# Fitting a nanobody to a HIT family protein

Oily side chains gain from being covered, but polar groups pay a price when they lose their water and find no new partner. This site on a HIT family protein from Bacillaceae has both kinds, spread across strands, loops and a helical stretch. A nanobody has to accommodate them side by side.

Nothing here was measured: every structure and outcome is a computed prediction.

The target: METCIFCEIIHKKAEAYIIYENELVCCFLDKFPINKGHVLVVPKKHYQEFSEVDGKSLNEVILISQKVAISLENLLNTDGITIMQENGIFKDVEHYHMHIIPRFKGDGFSW

The starting nanobody: DVQLVESGGGLVQPGGSLRLSCAASESISKYFLMAWYRQGPGEQRELVAVILSDDSTNYADSVKGRFTISRDNAKNMVYLLMSNLRPEDTAVYYCNRDLLGPWGQGTQVTVSS

The predicted pose of the binder on its target:
């Protein structure tokens, strides 16, 4: 029984604005973005923690994150990109994912 | 699942104008963005112009002041109006709504005397 919203998006059971996918990863817009263009890069296999992710999936997540970041910088004329992930109790979804966040001067985001 | 079809390319003289069209198989009104890219012979594909859902636009430095991106949500069309064309604008032009592909066949623009 699958109760993970990201798995539902990956299997097309829930709606999302998917911007890219391949055999290993699915990329879609965050529904509650920190800034316009906030993308999630998500392995298709369900891993809860960064430490559990197999090497191939981990490599693909980082490579696609780089390509997404470059694309967002160009498309949105960003002042920067924040790339982050959270683990443990600080995750809002129990499916490992990477945040790619477009940054603009004065956007109020702080870590 | 969305099909985007580029058209309007052709042979044009330096200084000339051309309008490219991108026809979508579905409504474009909810797209986060639409963009035109181009790829010249032996070159990497590069961003040319983008229009966001709020109609704000951005352009590559090489085309600013010469190219205009626009859209018609009623017709599900995105356009690239190219003016004052130069030989270095020669490329296959692609439209896309996805950041990383996939890509259509594109439309060839050749600027030559």
């Amino acid at each position: 029984m699958e109760t993970c919203i990201f798995c539902e998006i990956i299997h097309k059971k829930a709606e999302a604005y998917i911007i890219y996918e391949n055999e290993l990863v699915c990329c879609f817009l965050d529904k509650f973005p920190i800034n316009k263009g906030h993308v999630l890069v998500v392995p298709k296999k369900h891993y809860q923690e960064f430490s559990e992710v197999d090497g191939k999936s981990l490599n693909e997540v980082i490579l696609i994150s780089q390509k997404v970041a470059i694309s967002l910088e160009n498309l949105l004329n960003t002042d920067g990109i924040t790339i982050m992930q959270e683990n443990g109790i600080f995750k809002d979804v129990e499916h490992y994912h990477m945040h790619i966040i477009p940054r603009f001067k004065g956007d109020g985001f702080s870590w | 699942d969305v099909q985007l079809v580029e058209s309007g390319g052709g042979l044009v003289q330096p200084g000339g104008s051309l309008r490219l069209s991108c026809a979508a198989s579905e409504s474009i009104s909810k797209y986060f963005l639409m963009a035109w890219y181009r790829q010249g012979p032996g070159e990497q594909r590069e961003l040319v112009a983008v229009i966001l859902s709020d109609d704000s636009t951005n352009y590559a430095d090489s085309v600013k002041g010469r190219f205009t991106i626009s859209r018609d949500n009623a017709k599900n069309m995105v356009y690239l109006l190219m003016s004052n064309l130069r030989p270095e604008d020669t490329a296959v032009y692609y439209c896309n709504r996805d950041l990383l592909g996939p890509w259509g066949q594109g439309t060839q623009v050749t600027v030559s005397s």

Residues are numbered sequentially along each chain, without an antibody numbering scheme. Changes are always in the binder, and each variant is built on and compared with the reference, the best design up to that point.

## CDR1 and CDR2 along the target's loops

Consider Y31F+L52F+D54E+N58Q. In CDR1, Tyr31 grazes the target's Tyr17. In CDR2, Leu52 rests on target Leu76, Asp54 forms a salt bridge with Lys36, and Asn58 brushes Asn74, Leu75 and Asn77. The combination tends to worsen predicted binding. No reliable pose emerges, and the loss cannot be assigned to any one change.

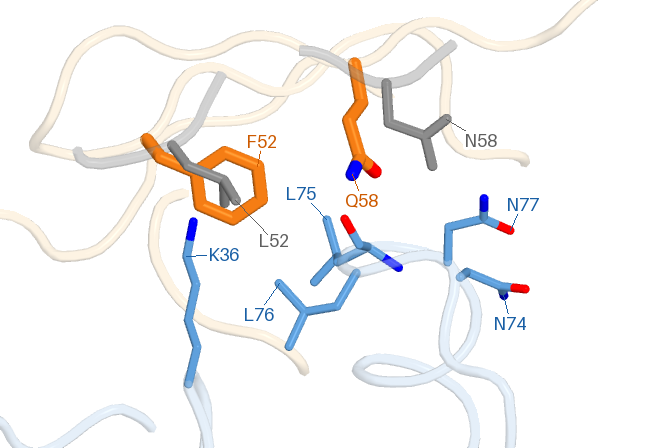
L52F and N58Q near Lys36, Leu75 and Leu76, with old side chains in gray, new ones in orange and target residues in blue. Dashes in these pictures mark polar contacts in a single prediction; the description keeps to bonds found in a majority of the models.

Y31F+L52G alters the same light touch on target Tyr17 and the packing against Leu76. After these changes, the binder is expected to bind more loosely. Phe31 still only grazes Tyr17, while Gly52 has no lasting contact. Uncovering the oily Leu76 is a plausible cost, though the pair does not isolate it.

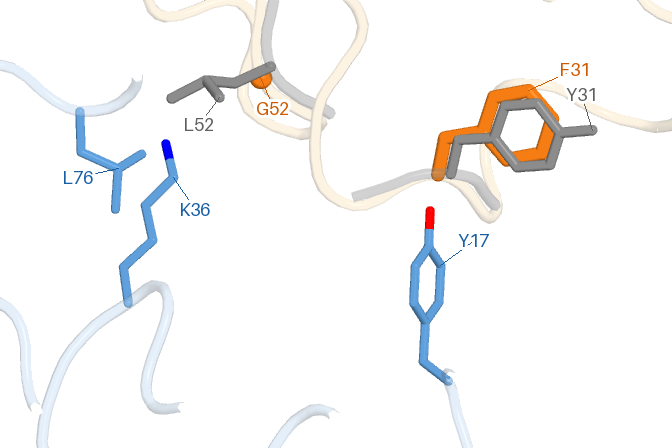
L52G and Y31F with the target's Tyr17, Lys36 and Leu76.

F32Y adds a hydroxyl to a well-surrounded CDR1 ring. Phe32 lies against the target's Tyr17, Leu29, Lys36, Gly37 and Leu76, and makes a backbone hydrogen bond to Tyr17. Compared with the reference, the change produces looser predicted binding. The pose is uncertain, but perhaps the hydroxyl is hard to accommodate with the neighboring binder residues as they stand.

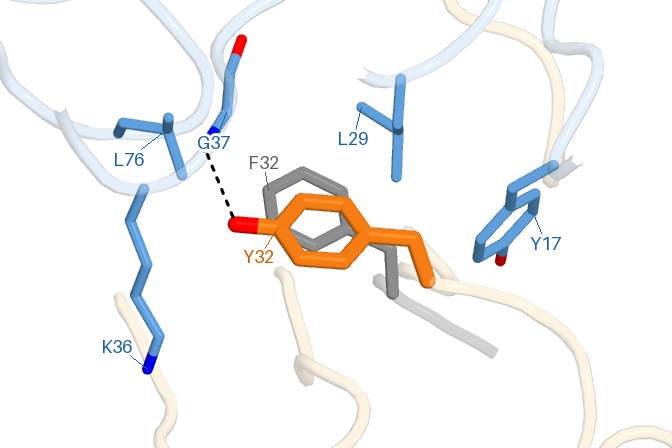
F32Y among the target's Tyr17, Leu29, Lys36, Gly37 and Leu76.

## Around the strands and the helix

D98G removes a CDR3 side chain that leans on Ile19, in a target strand. In the model, this variant binds about the same, and the reference stays. Gly98 hardly reaches Ile19, but binder Tyr31 now packs against target Tyr17, and Arg97 gains a backbone hydrogen bond to it. A carboxylate is a poor partner for isoleucine, so there may have been little to lose.

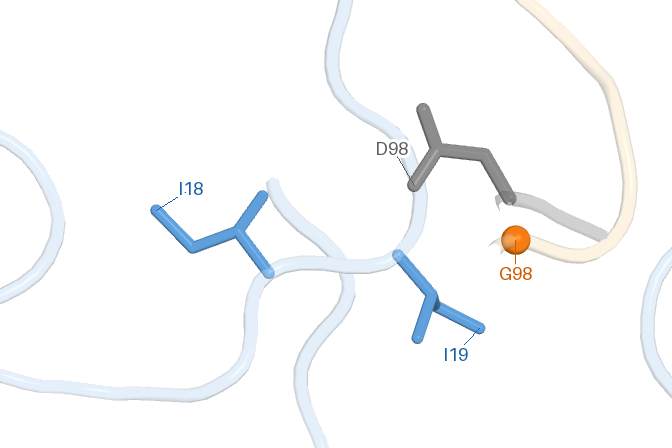
D98G beside the target's Ile18 and Ile19.

L52I+N58G branches the side chain that covers target Leu76 and removes the one skimming Asn74, Leu75 and Asn77. Together they sharply weaken predicted binding, leaving no dependable pose. Glycine might make this part of CDR2 too flexible, but the two effects cannot be separated.

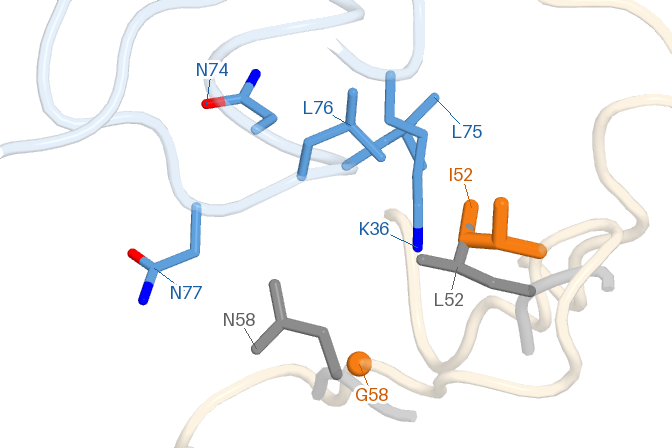
L52I and N58G near the target's Asn74, Leu75, Leu76 and Asn77.

L52Y+L99Y replaces two leucines. Leu52 covers target Leu76, while Leu99 in CDR3 nestles against Ile19, Leu72 and Leu75 and makes a backbone hydrogen bond to Ser71. Introducing both tyrosines is predicted to lower binding greatly. The model cannot place this binder with confidence. Large rings with polar tips may fit poorly at either oily spot.

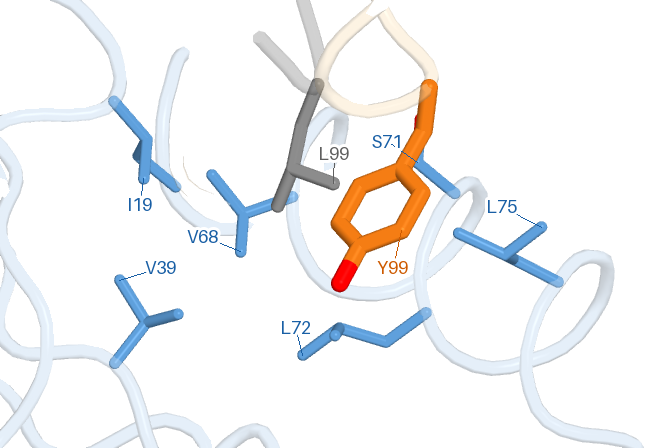
L99Y among the target's Ile19, Val68, Ser71, Leu72 and Leu75.

Now consider F32T, which removes the ring lying among target Tyr17, Leu29, Lys36, Gly37 and Leu76. It tends to make modelled binding much worse. No trustworthy pose results, but a small, polar threonine probably cannot fill the space that an aromatic ring occupies.

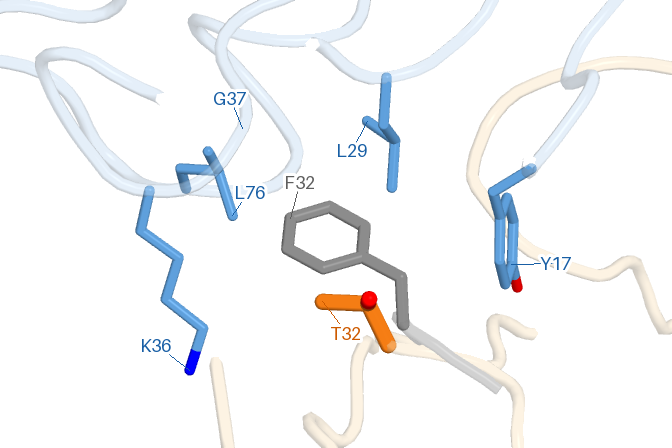
F32T, laid onto the reference pose, with the target's Tyr17, Leu29, Gly37 and Leu76.

L100K puts a charge in CDR3 where leucine meets the target's Tyr20 and Lys67. After this change, the binder is expected to bind far more loosely. Its placement is unresolved, though the chemistry suggests a reason: lysine gives up compact hydrophobic packing and brings a positive charge near another.

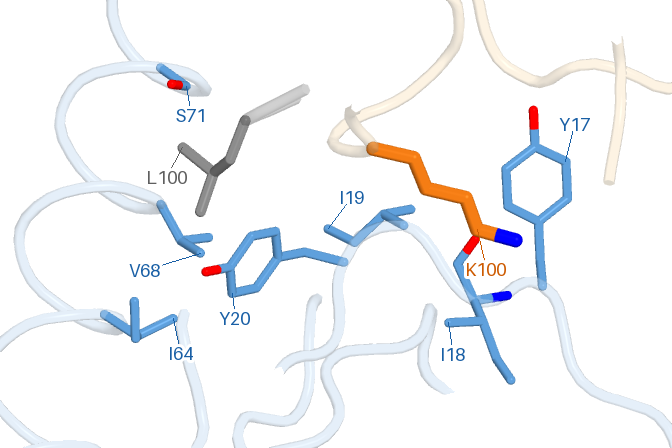
L100K, laid onto the reference pose, near the target's Ile19, Tyr20 and Val68.

## Polar contacts at Lys36 and Tyr17

D54S removes the carboxylate that pairs with target Lys36. Against the reference, it produces much looser predicted binding and no convincing pose. Serine can hydrogen-bond but cannot balance a charge, so the salt bridge appears to matter.

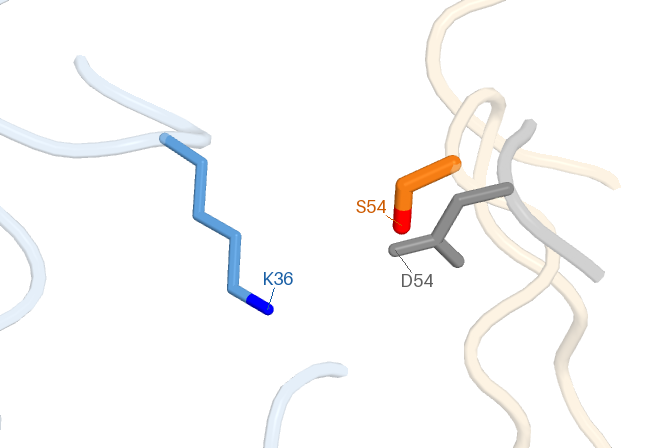
D54S beside the target's Lys36.

R97S shortens the CDR3 arginine that both lies against and hydrogen-bonds to target Tyr17. This variant binds worse in the prediction. The pose is doubtful, but serine is presumably too short to stand in for arginine, which may also help shape its own loop.

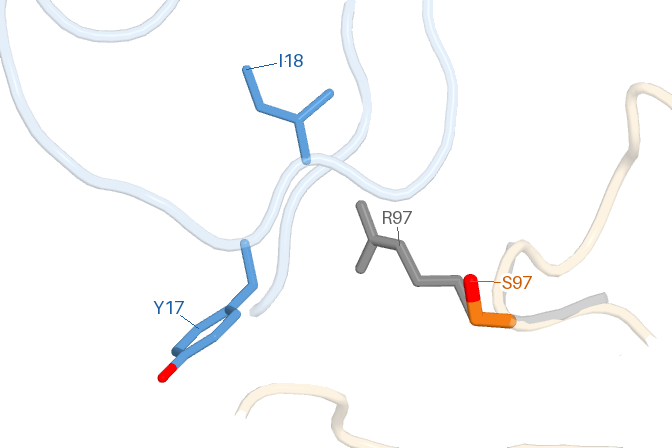
R97S near the target's Tyr17 and Ile18.

## The surface from Tyr17 to Leu75

Y31F+F32Y+L33F+L99I alters CDR1 and CDR3 together. Tyr31 skims target Tyr17, Phe32 sits among Tyr17, Leu29, Lys36, Gly37 and Leu76, and Leu33 touches Leu75. Leu99 contacts Ile19, Ser71, Leu72 and Leu75. The set improves predicted binding and becomes the reference.

Phe31 remains peripheral. Tyr32 packs against target Tyr17, Leu29 and Gly37 and hydrogen-bonds to the Gly37 backbone. Phe33 spans Ile19 and Leu75, while Ile99 lies against Tyr20, Val68 and Ser71. Elsewhere, binder Ser53 meets Tyr17, Ser56 hydrogen-bonds to Lys36, and Asn58 bonds to the Leu75 backbone, although Arg97 loses its hydrogen bond to Tyr17.

F32Y alone was predicted to hurt, so its value seems to depend on its neighbors. The new packing may let the hydroxyl find a partner, but no single change can claim the gain.

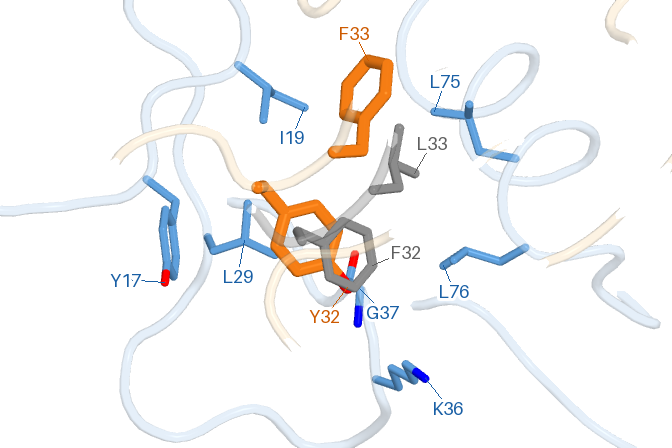
F32Y and L33F with the target's Tyr17, Ile19, Leu29, Gly37 and Leu75.

D54E lengthens the acid paired with target Lys36 by one carbon. Introducing it is expected to lower binding. Yet the salt bridge survives, and binder Ile99 even gains contact with Ile19, so the contacts do not explain the loss. Glutamate's extra flexibility may make the same bridge costlier to hold.

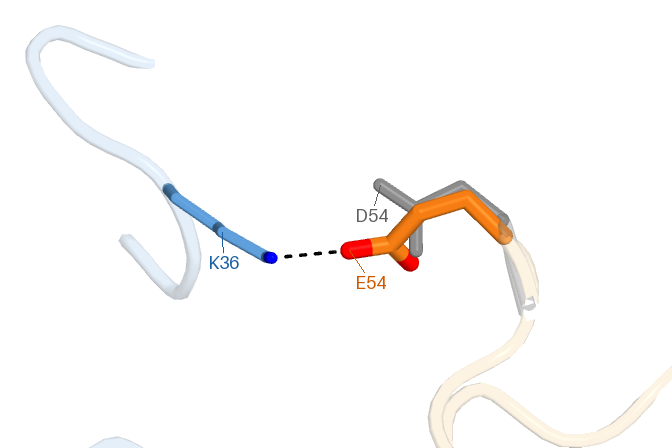
D54E with the target's Lys36.

Consider I99W+L100F, which enlarges the CDR3 side chains lying against target Tyr20, Val68 and Ser71, and against Tyr20 and Lys67, respectively. The pair tends to worsen predicted binding severely. No clear pose remains. As with the variant carrying Tyr99, there may be too little room for rings between strand and helix.

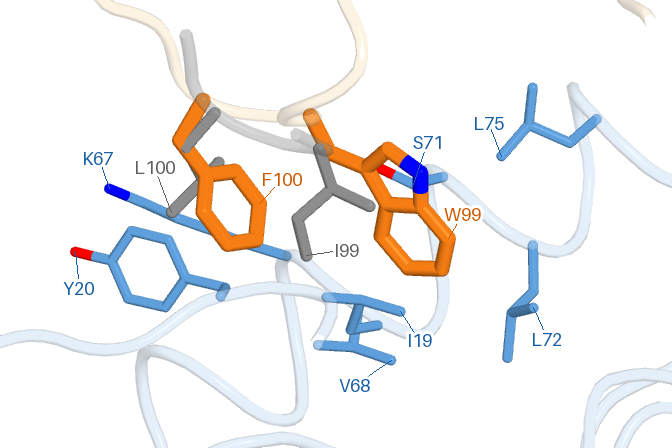
I99W and L100F near the target's Ile19, Tyr20, Lys67, Val68 and Ser71.

## Positions 52 and 32, on either side of Lys36

F31I+L52I replaces a ring that grazes target Tyr17 and a leucine that now touches both Lys36 and Leu76. Afterward, the binder is predicted to bind much as before, and the reference is kept. Ile31 stays marginal, and Ile52 retains only Lys36. Binder Phe33 picks up Leu72 and Leu76, and Asn58 bonds to the Asn74 backbone, while Ser53 leaves Tyr17 and both Asp98 and Ile99 leave Tyr20. The gains and losses may simply cancel.

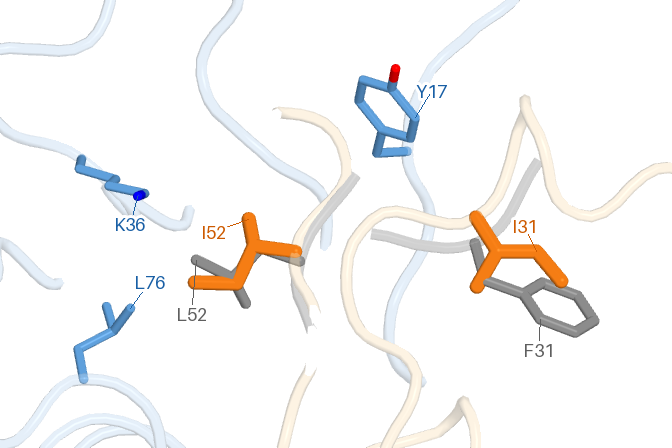
L52I and F31I with the target's Tyr17, Lys36 and Leu76.

L52F on its own puts a ring in place of that leucine against target Lys36 and Leu76. Compared with the reference, it produces tighter predicted binding and is carried forward. Phe52 keeps both contacts and adds Leu75, while binder Tyr32 reaches Ile19. The broad ring probably covers the helix's leucines and the lysine's carbon chain more fully. The first variant also contained L52F, but with other changes and a different background.

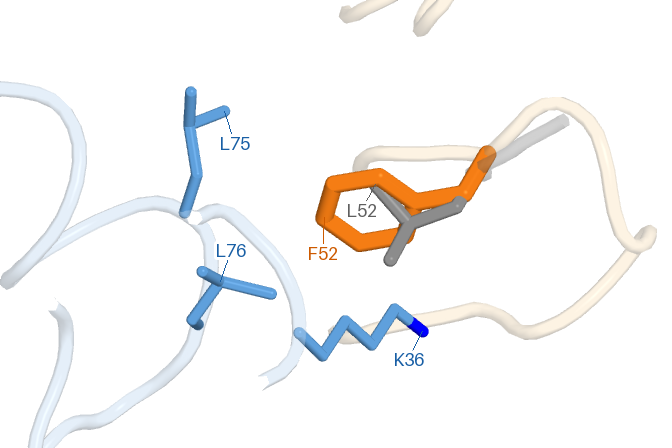
L52F against the target's Lys36, Leu75 and Leu76.

Y32L replaces the tyrosine that touches target Tyr17, Ile19 and Leu29 and bonds to the Gly37 backbone. In the model, this variant binds far worse and has no settled pose. Leucine lacks both the flat ring and the hydroxyl. Taken with F32T, this suggests that the position needs an aromatic shape.

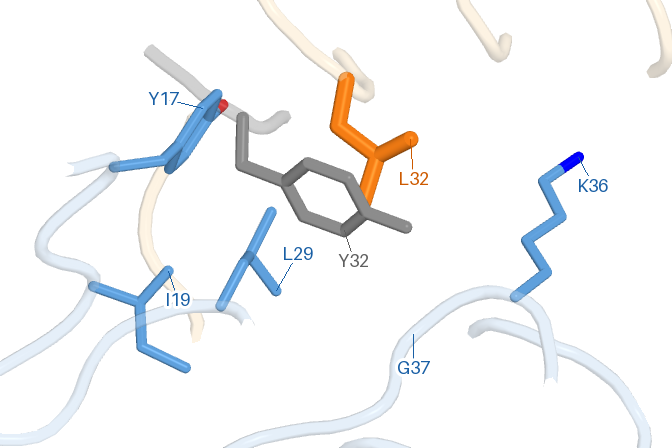
Y32L among the target's Tyr17, Ile19, Leu29 and Gly37.

## Across the three CDRs

K30V+Y32K+V50I+I99V touches every CDR. Lys30 barely reaches target Tyr17, Tyr32 holds the site by Gly37, and Val50 rests on Leu75. Ile99 packs against Ile19, Tyr20, Val68 and Ser71, and shares a backbone-to-backbone hydrogen bond with Ile19. The set greatly weakens predicted binding, and no reliable pose is found. Replacing the ring at 32 with a charge is a natural suspect, but the other changes may contribute.

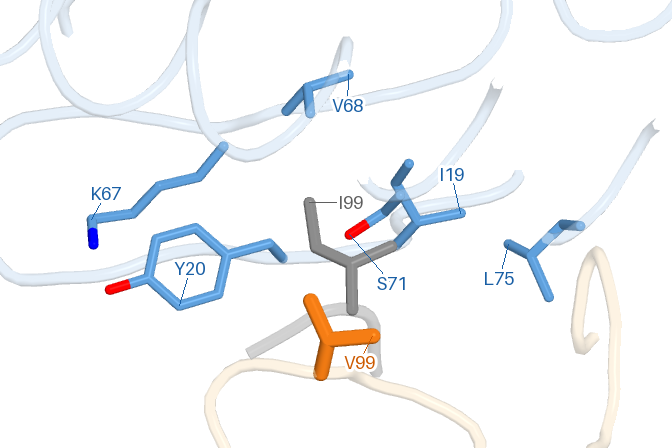
I99V, laid onto the reference pose, near the target's Ile19, Tyr20, Val68 and Ser71.

S56D+D98I adds an acid in CDR2 and removes one in CDR3. Ser56 hydrogen-bonds to target Lys36, and Asp98 now lies against Tyr20. Introducing the pair is predicted to raise binding, and it becomes the reference. Asp56 joins Asp54 in a salt bridge with Lys36, and Ile98 packs on Ile19, although binder Tyr32 loses Ile19 and Ser53 loses Tyr17. Both changes look chemically well matched, acid to base and hydrocarbon to hydrocarbon, but their separate shares are unknown.

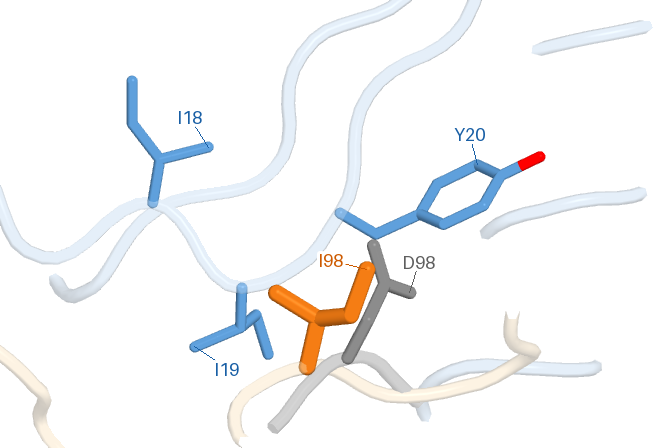
D98I beside the target's Ile18, Ile19 and Tyr20.

Consider F33L+D56S+I98G+I99L. Phe33 spans target Ile19 and Leu75, Asp56 pairs with Lys36, Ile98 covers Ile19, and Ile99 bonds to the Ile19 backbone while packing between strand and helix. These changes tend to make predicted binding much worse.

Leu33 only brushes Leu75, Ser56 falls back to a hydrogen bond with Lys36, and Gly98 scarcely meets Ile19. Leu99 keeps Ile19, Val68 and Ser71 and adds Leu72 and Leu75, but leaves Tyr20 and trades the Ile19 backbone bond for one to Ser71. Thinner coverage of Ile19 and the lost salt bridge plausibly add up.

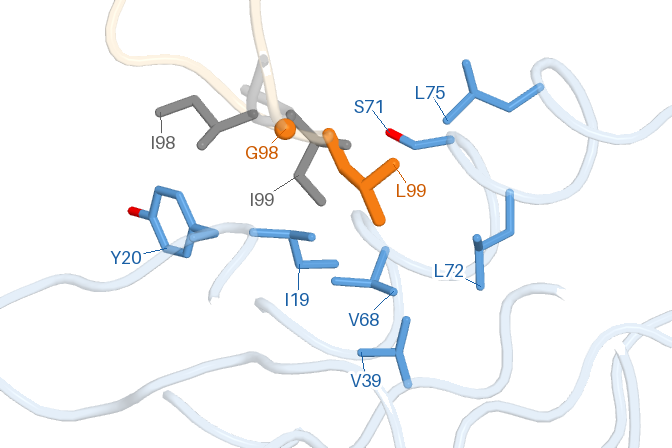
I99L and I98G with the target's Ile19, Tyr20, Ser71, Leu72 and Leu75.

## The whole interface

The best design overall carries Y31F+F32Y+L33F+L52F+S56D+D98I+L99I. It is predicted to bind far better than the starting nanobody, with a confidently modelled interface.

Its sequence: DVQLVESGGGLVQPGGSLRLSCAASESISKFYFMAWYRQGPGEQRELVAVIFSDDDTNYADSVKGRFTISRDNAKNMVYLLMSNLRPEDTAVYYCNRIILGPWGQGTQVTVSS

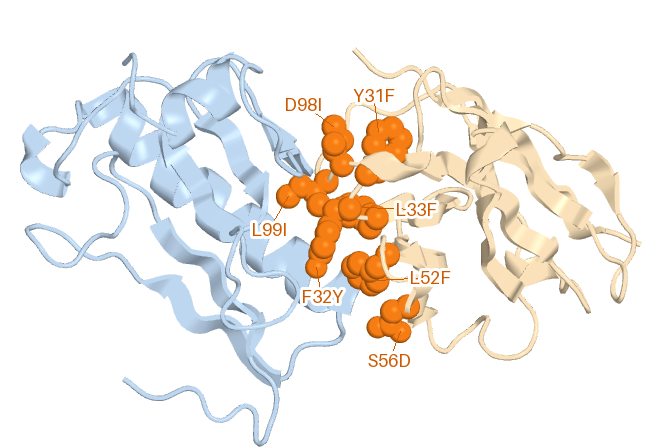
The final complex, with the target in pale blue, the binder in pale orange and side chains that differ from the start as orange spheres.

The predictions favor an aromatic ring at binder position 32, against target Tyr17, Leu29 and Gly37. Tyrosine bonds to the Gly37 backbone there, but was favored only alongside other changes. They also favor hydrophobic cover for the target's Leu75 and Leu76, supplied by Phe52 with Phe33, Val50 and framework Leu47, while Asn58 bonds to the Leu75 backbone.

At target Lys36, they favor short acids: aspartate at 54 and, as part of a paired change, at 56. Along Ile19, Tyr20 and the neighboring helix, they favor medium aliphatic side chains, namely Ile98, Ile99 and Leu100. Position 31 appears tolerant, whereas Arg97 seems worth keeping on the evidence of the starting design.

The predictions argue against a nonaromatic residue at 32, serine or glutamate at 54, and lysine at 100. Glycine at 52 and bulky rings at 99 and 100 also look best avoided, though these appeared only in combinations.